Nanobody variants against a cyanobacterial spore coat protein U domain

An acidic protein surface poses a chemical problem: its carboxylates are well hydrated, and a binder that covers them must make up for the water it displaces. The site considered here, on a spore coat protein U domain-containing protein from Cyanophyceae, mixed many such groups with leucines and alanines across its strands and loops.

Target sequence: MLLRRFAITSAVLLGAAVVSSPAFADTVNLSGSVADTSTVTSTATPGASALSLGGEGTAAADTVAQVADLALESNSSDGVTLTAAADGLLTNGTDSLAYQVLIVADGAAAPVATDFSADNDSKNVTDFTSGAAARDLYIEYDAPDLLDPGTYTSSITVTVTDN

Starting nanobody sequence: QVQLVETGGGLVQPGGSLRLSCTASGFDLGKLSMNWVRQAPGKGLEWLSLISSSGSTISYADSVKGRFTISRDNAKNTLYLQMNSLQPDDTAVYFCARLNVYRGRPYPSPKSHWGQGTQVTVSS

Computed backbone of the complex, before any changes:
Amino acid sequence: MLLRRFAITSAVLLGAAVVSSPAFADTVNLSGSVADTSTVTSTATPGASALSLGGEGTAAADTVAQVADLALESNSSDGVTLTAAADGLLTNGTDSLAYQVLIVADGAAAPVATDFSADNDSKNVTDFTSGAAARDLYIEYDAPDLLDPGTYTSSITVTVTDN
Amino acid sequence: QVQLVETGGGLVQPGGSLRLSCTASGFDLGKLSMNWVRQAPGKGLEWLSLISSSGSTISYADSVKGRFTISRDNAKNTLYLQMNSLQPDDTAVYFCARLNVYRGRPYPSPKSHWGQGTQVTVSS
């Protein structure tokens, strides 16, 4: 039997004594969640597939090329760490060309060769207002004057992690 | 004050083993791909092996494949070369360096750091 049956039976009495009538209230609980989202999207530049490697008798020290545009999105209040990790080698069989990487802010001047020090780079990114989180990925290498014909390949892994 | 220091060389009999070490100071080896090369008396540089900064890419010259093993311990800022089944023709000064490689030949870079090398002598 429902508790309302008791209240209905007492309604004749309560009509006279009114102030102590039971009140019923239902609560609607609301909840939602926002998933923690931090993403990077890399877009290779045309130069990433057309690196100047020499091999025609002209060496070029200190070659710097932009290889990707990096778009970042995050809802992390503490920002993210953006990491570019590479093996630092363009390879074709046993031939190898060492390179270094650097992340710079989008719209910054292209880095010079002396700015590079590693096969990887890591940057803290905290400002995700319009365009402020965009980054550019550069590599630096010394193009030799002799290489075997063929395709020289590498990959750079770009990741974000919340701070 | 950037340095590379090769150690672990010495005199060994044919068939013996040595482990060479290359320790960096003033920079982080873990950020760079690295190579072992050697120079026998009266000869040019011979490339032996490379290892990528992560250790995921490794290659060897045919002359040492199966006998030599390159490795790295980035926490100790150190590169290793385990050399087994040593023969008199392995007698050389051994160096670690960052290099380009063309047809099994090392191409030094102006950005290469070089140590003094470590002498390995294999004789009965």

Nothing was measured; all structures and effects on binding were computed. Residues are numbered sequentially along each chain, not by an antibody scheme. Each design was made by editing the incumbent, the best nanobody up to that point, and was compared with it.

1. The edit p.Lys111Tyr replaced a CDR3 lysine that formed salt bridges with target Asp62, Glu140 and Asp142. Predicted affinity was lower, and the starting design remained the incumbent. The variant could not be placed reliably, but a neutral ring was probably a poor substitute for a cation among these carboxylates.

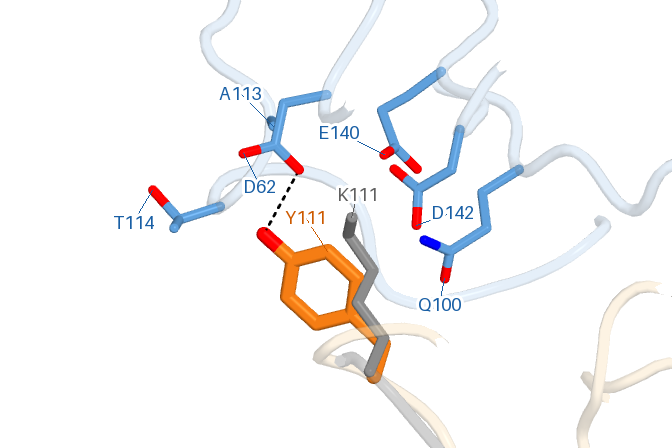
The edit p.Lys111Tyr, with the old side chain gray, the new one orange, and target residues, including Asp62, Glu140 and Asp142, blue. Throughout, dashed lines are the polar contacts of just the one model drawn; the text goes by what most predictions agree on, which may be fewer bonds.

2. In CDR2, p.Ser52Asn was combined with p.Ser53Lys. Binder Ser52 had rested against target Asp87 and hydrogen-bonded to it, while Ser53 bonded to the backbone of target Ala86. The pair was predicted to be strongly deleterious and was dropped. No dependable pose emerged. Larger side chains may have crowded this target loop, though neither edit could be blamed individually.

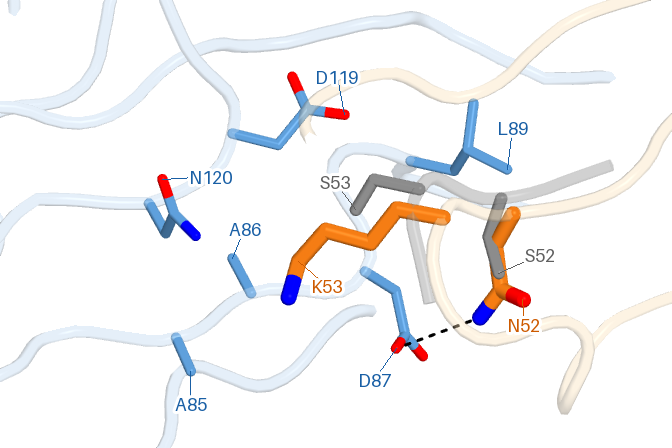
The edits p.Ser52Asn and p.Ser53Lys near target Ala86, Asp87 and Asp119.

3. The edit p.Val101His altered a CDR3 residue whose backbone hydrogen-bonded to that of Ser96, in a target strand. The design scored below the incumbent and was set aside. Its binding geometry was uncertain; perhaps histidine suited this strand-like pairing less well than valine did.

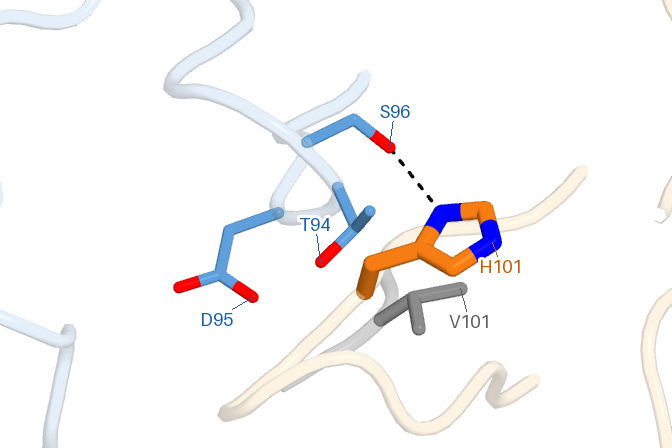
The edit p.Val101His beside target Thr94, Asp95 and Ser96.

4. This design paired p.Tyr107Phe with p.Lys111Phe in CDR3. The tyrosine had only grazed target Asp145 and Leu146, while the lysine engaged target Asp62, Glu140 and Asp142. The edits were expected to reduce affinity and were not kept. There was no trustworthy pose to inspect. Loss of the positive charge would fit design 1, although the edit at 107 may have contributed.

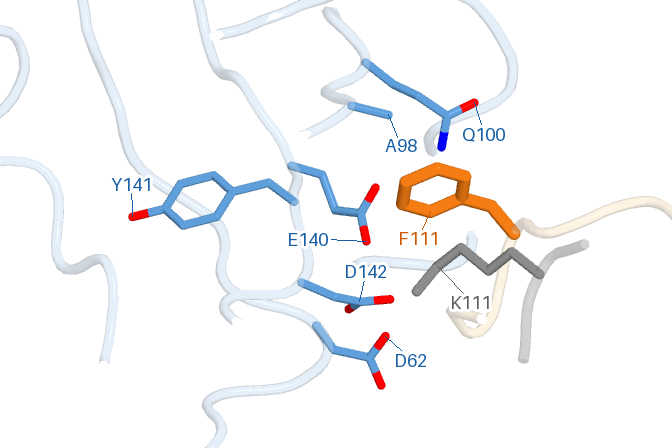
The edit p.Lys111Phe among target Asp62, Glu140 and Asp142.

5. The edit p.Asn100Leu replaced a CDR3 asparagine that lay against target Leu97 and hydrogen-bonded to the backbone of target Ala98. It was predicted to be neutral, so the incumbent stayed. Leucine leaned on target Asp142 instead. Binder Ser33 left target Leu89, and binder Arg98 and Val101 lost their hydrogen bonds to the target backbone. The contacts did not explain why these losses were tolerated.

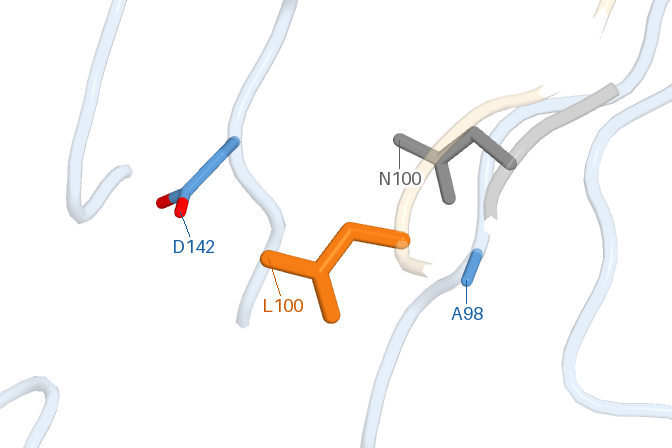
The edit p.Asn100Leu near target Ala98 and Asp142, with the old binder superimposed on the new pose.

6. The edits p.Ser53His and p.Tyr102Ile came together. The CDR2 serine had bonded to the backbone of target Ala86, and the CDR3 tyrosine had covered target Leu146, Leu147 and Asp148. Predicted affinity was higher, and this design became the incumbent. His53 kept the bond to Ala86, packed against target Asp87 and Asp119, and hydrogen-bonded to target Asn120. Ile102 settled against target Asp95, Pro144 and Leu147. Elsewhere, binder Thr57 reached target Leu89, and binder Asn100 and Arg103 bonded to the backbones of target Asp142 and Leu146, respectively. A closer fit probably helped, but the credit could not be divided between the edits.

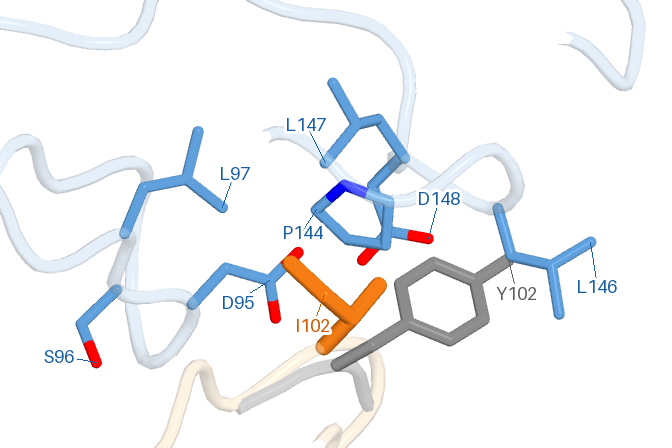
The edit p.Tyr102Ile near target Asp95, Pro144, Leu146 and Leu147.

7. The edit p.Leu50Asn changed a CDR2 leucine that sat against target Leu89. The design scored far below the incumbent and was discarded. Asparagine scarcely reached Leu89, binder Thr57 lost contact with it, and binder His53 no longer packed against target Asp87 and Asp119. A polar amide apparently could not sustain the hydrophobic contact that seated CDR2.

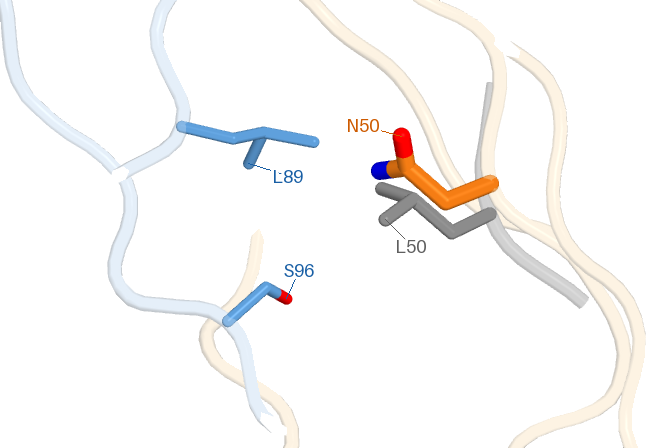
The edit p.Leu50Asn with target Leu89 and Ser96.

8. In CDR1, p.Ser33Tyr replaced a serine whose backbone hydrogen-bonded to target Asp119. The edit was predicted to be deleterious and was not retained. Tyrosine preserved that bond and packed against target Leu89 and Ala98, while binder Leu32 and Arg98 also gained contacts. However, binder His53 and Thr57 lost the same packing as in design 7, suggesting that the ring found room at the expense of CDR2.

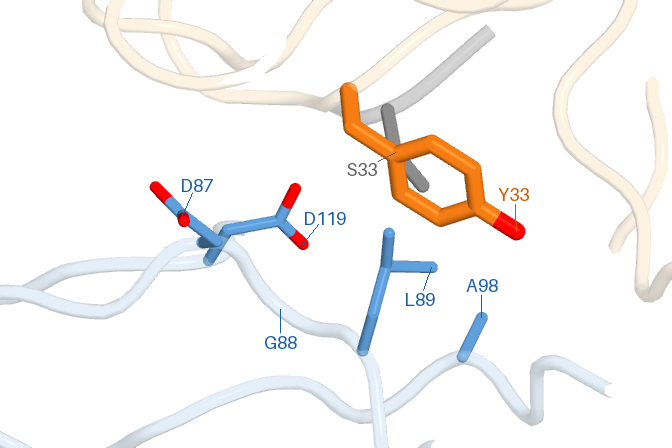
The edit p.Ser33Tyr near target Leu89, Ala98 and Asp119.

9. The edit p.Val101Thr exchanged a methyl for a hydroxyl on the residue paired with the backbone of target Ser96. Predicted affinity was lower, and valine stayed. The pairing survived, but binder Thr57 lost its contact with target Leu89, and binder Arg103 its bond to target Leu146. Taken with design 3, this suggested a preference for a nonpolar side chain, since matching valine's shape was not enough.

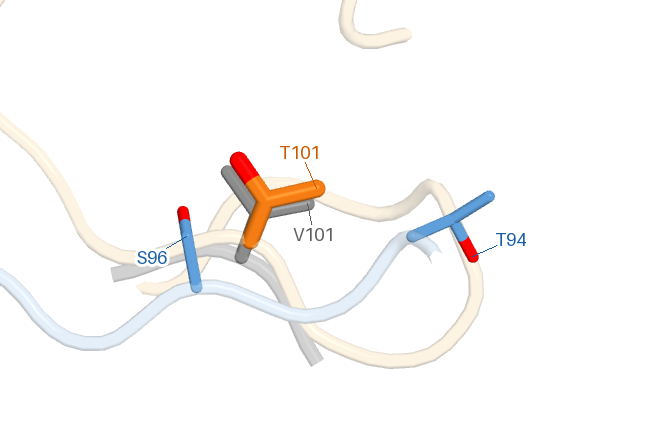
The edit p.Val101Thr beside target Thr94 and Ser96.

10. With p.Ser33Glu, glutamate replaced the serine whose main chain bonded to target Asp119. The edit was expected to reduce affinity sharply and was dropped. The complex could not be modelled with confidence. Extra bulk may have hurt, as with tyrosine, and repulsion from Asp119 could have added to the cost.

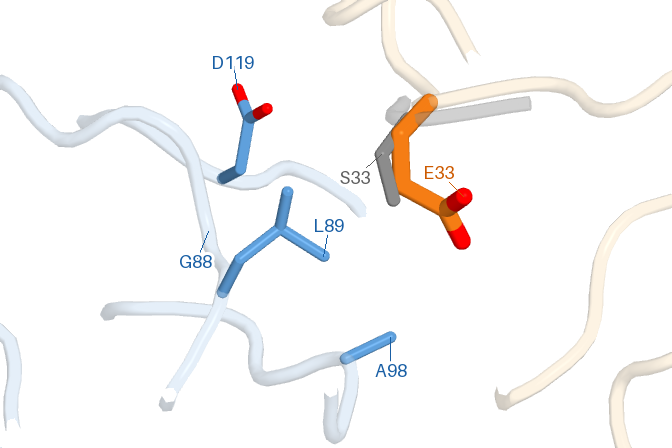
The edit p.Ser33Glu near target Gly88, Leu89 and Asp119.

11. The edit p.Arg103Gly changed a CDR3 arginine that lay against target Asp148 in a salt bridge, bonded to the backbone of target Leu146, and used its own backbone to bond to target Asp95. It was predicted to be beneficial and entered the incumbent. The glycine backbone hydrogen-bonded to both Asp95 and Asp148. Glycine's conformational freedom may have allowed an arrangement worth more than the salt bridge, which had required a long, flexible side chain to hold still.

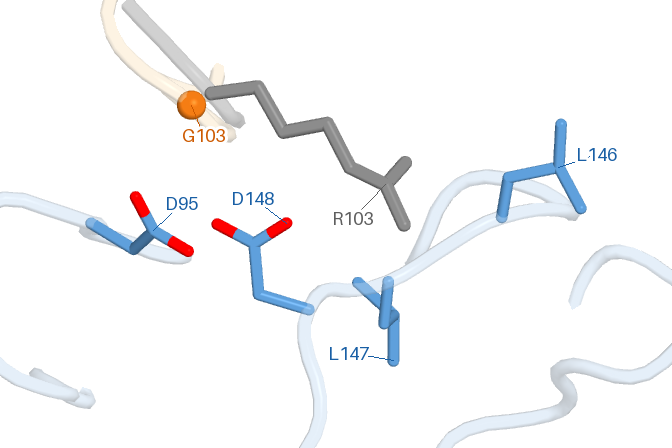
The edit p.Arg103Gly with target Asp95, Leu146 and Asp148.

12. The edit p.Leu50Phe put an aromatic ring in place of the leucine contacting target Leu89. Predicted affinity was much lower, and leucine was retained. Phenylalanine still met Leu89, and binder Ser33, Thr57 and Arg98 gained contacts. However, binder His53 lost its packing against target Asp87, binder Ser56 its hydrogen bond to that residue, and binder Ile102 its contact with target Asp95. The larger ring probably shifted the surrounding interface.

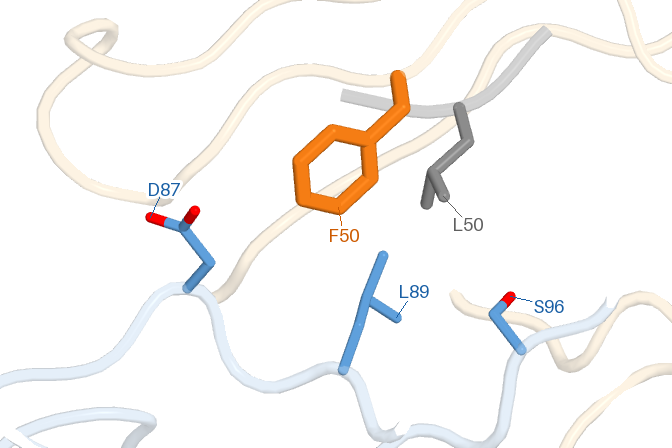
The edit p.Leu50Phe near target Asp87, Leu89 and Ser96.

13. In CDR3, p.Ile102His accompanied p.Ser109Tyr. The isoleucine had contacted target Asp95, Leu97, Pro144 and Leu147, whereas the serine only brushed target Asp142. The design scored far below the incumbent and went no further. His102 lay along target Leu146 to Asp148, bonding to Asp148 and the Leu146 backbone. Tyr109 packed against target Ala98 and Asp142 and bonded to target Gln100 and Glu140. Binder Gly103 lost its bond to Asp148. The new polar contacts may not have repaid their desolvation and the lost isoleucine packing, but neither edit was tested alone.

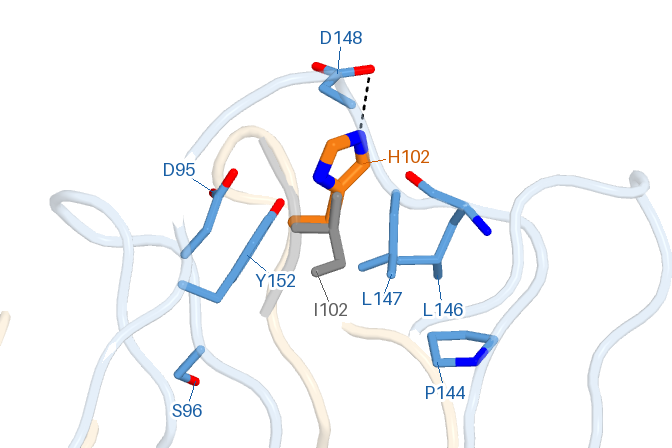
The edit p.Ile102His near target Pro144, Leu146, Leu147 and Asp148.

14. The edit p.Leu32Lys altered a CDR1 leucine in only glancing contact with target Gln100, Ser117, Ala118 and Asp119. It was expected to enhance affinity and was carried forward. Lysine remained at the fringe of Gln100, Ser117 and Asp119, and binder His53 lost its hydrogen bond to target Asn120. These contacts did not account for the gain, though longer-range attraction to the acidic surface was plausible.

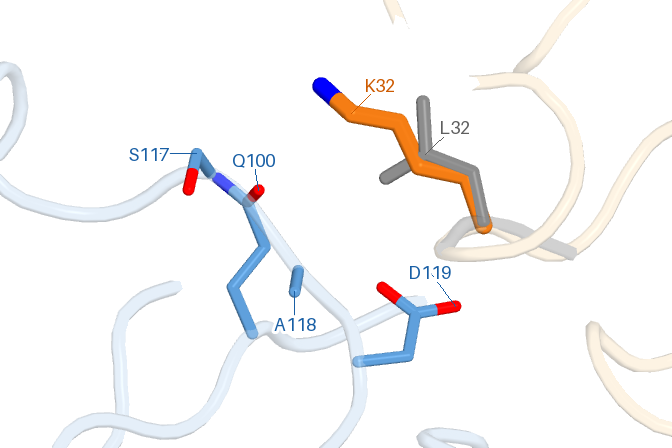
The edit p.Leu32Lys with target Gln100, Ser117, Ala118 and Asp119.

15. In CDR2, p.Thr57Asp replaced a threonine that hydrogen-bonded to target Asp87 and rested on target Leu89. The edit was predicted to be deleterious, and the incumbent stood. Aspartate made neither contact and brought its negative charge close to Asp87, which probably repelled it.

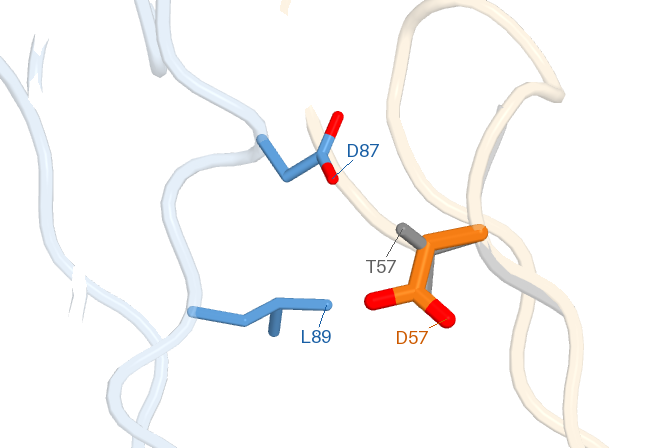
The edit p.Thr57Asp beside target Asp87 and Leu89.

16. The edits p.Asn100Phe and p.Ile102Lys were combined in CDR3. The asparagine had contacted target Leu97 and bonded to the backbones of target Ala98 and Asp142; the isoleucine had rested on target Leu147. Predicted affinity was far lower, and neither edit was kept. No reliable pose was obtained. A bulky ring unable to make those bonds, a charge beside Leu147, or both could have been responsible.

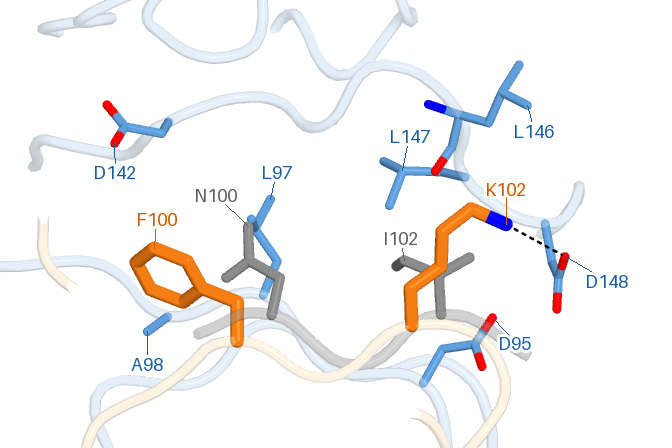
The edits p.Asn100Phe and p.Ile102Lys near target Leu97, Ala98, Asp142 and Leu147.

The best of the series was design 14, carrying p.Leu32Lys, p.Ser53His, p.Tyr102Ile and p.Arg103Gly. It scored far above the starting nanobody, and its interface was predicted with confidence.

Final nanobody sequence: QVQLVETGGGLVQPGGSLRLSCTASGFDLGKKSMNWVRQAPGKGLEWLSLISHSGSTISYADSVKGRFTISRDNAKNTLYLQMNSLQPDDTAVYFCARLNVIGGRPYPSPKSHWGQGTQVTVSS

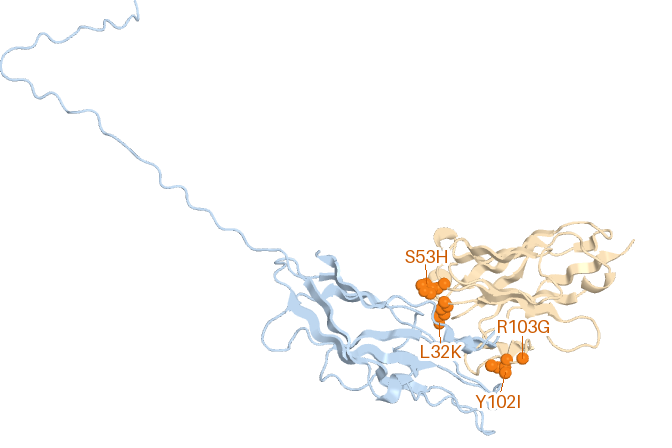
The whole final complex, with the target pale blue, the binder pale orange, and side chains that differ from the start as orange spheres.

Against this target, the predictions favored positive charge in particular places: binder Lys111 among target Asp62, Glu140 and Asp142, and binder Lys32 at the rim. At binder position 103 they preferred glycine, bonding through its backbone, to a salt-bridged arginine. Elsewhere in CDR3 they favored nonpolar Val101 alongside target Ser96. Binder Asn100 bonded to the target backbone, although leucine there scored about the same. Binder Ile102 against target Leu147 and binder His53 between target Asp87 and Asp119 were supported only as a pair.

Around target Leu89, the predictions favored a medium-sized aliphatic side chain at binder position 50 and a small one at 33, with the hydroxyl-bearing binder residues Ser52, Ser56 and Thr57 surrounding target Asp87. They disfavored acids at binder positions 33 and 57, aromatic rings at 33, 50 and 111, and polar replacements at 50 and 101.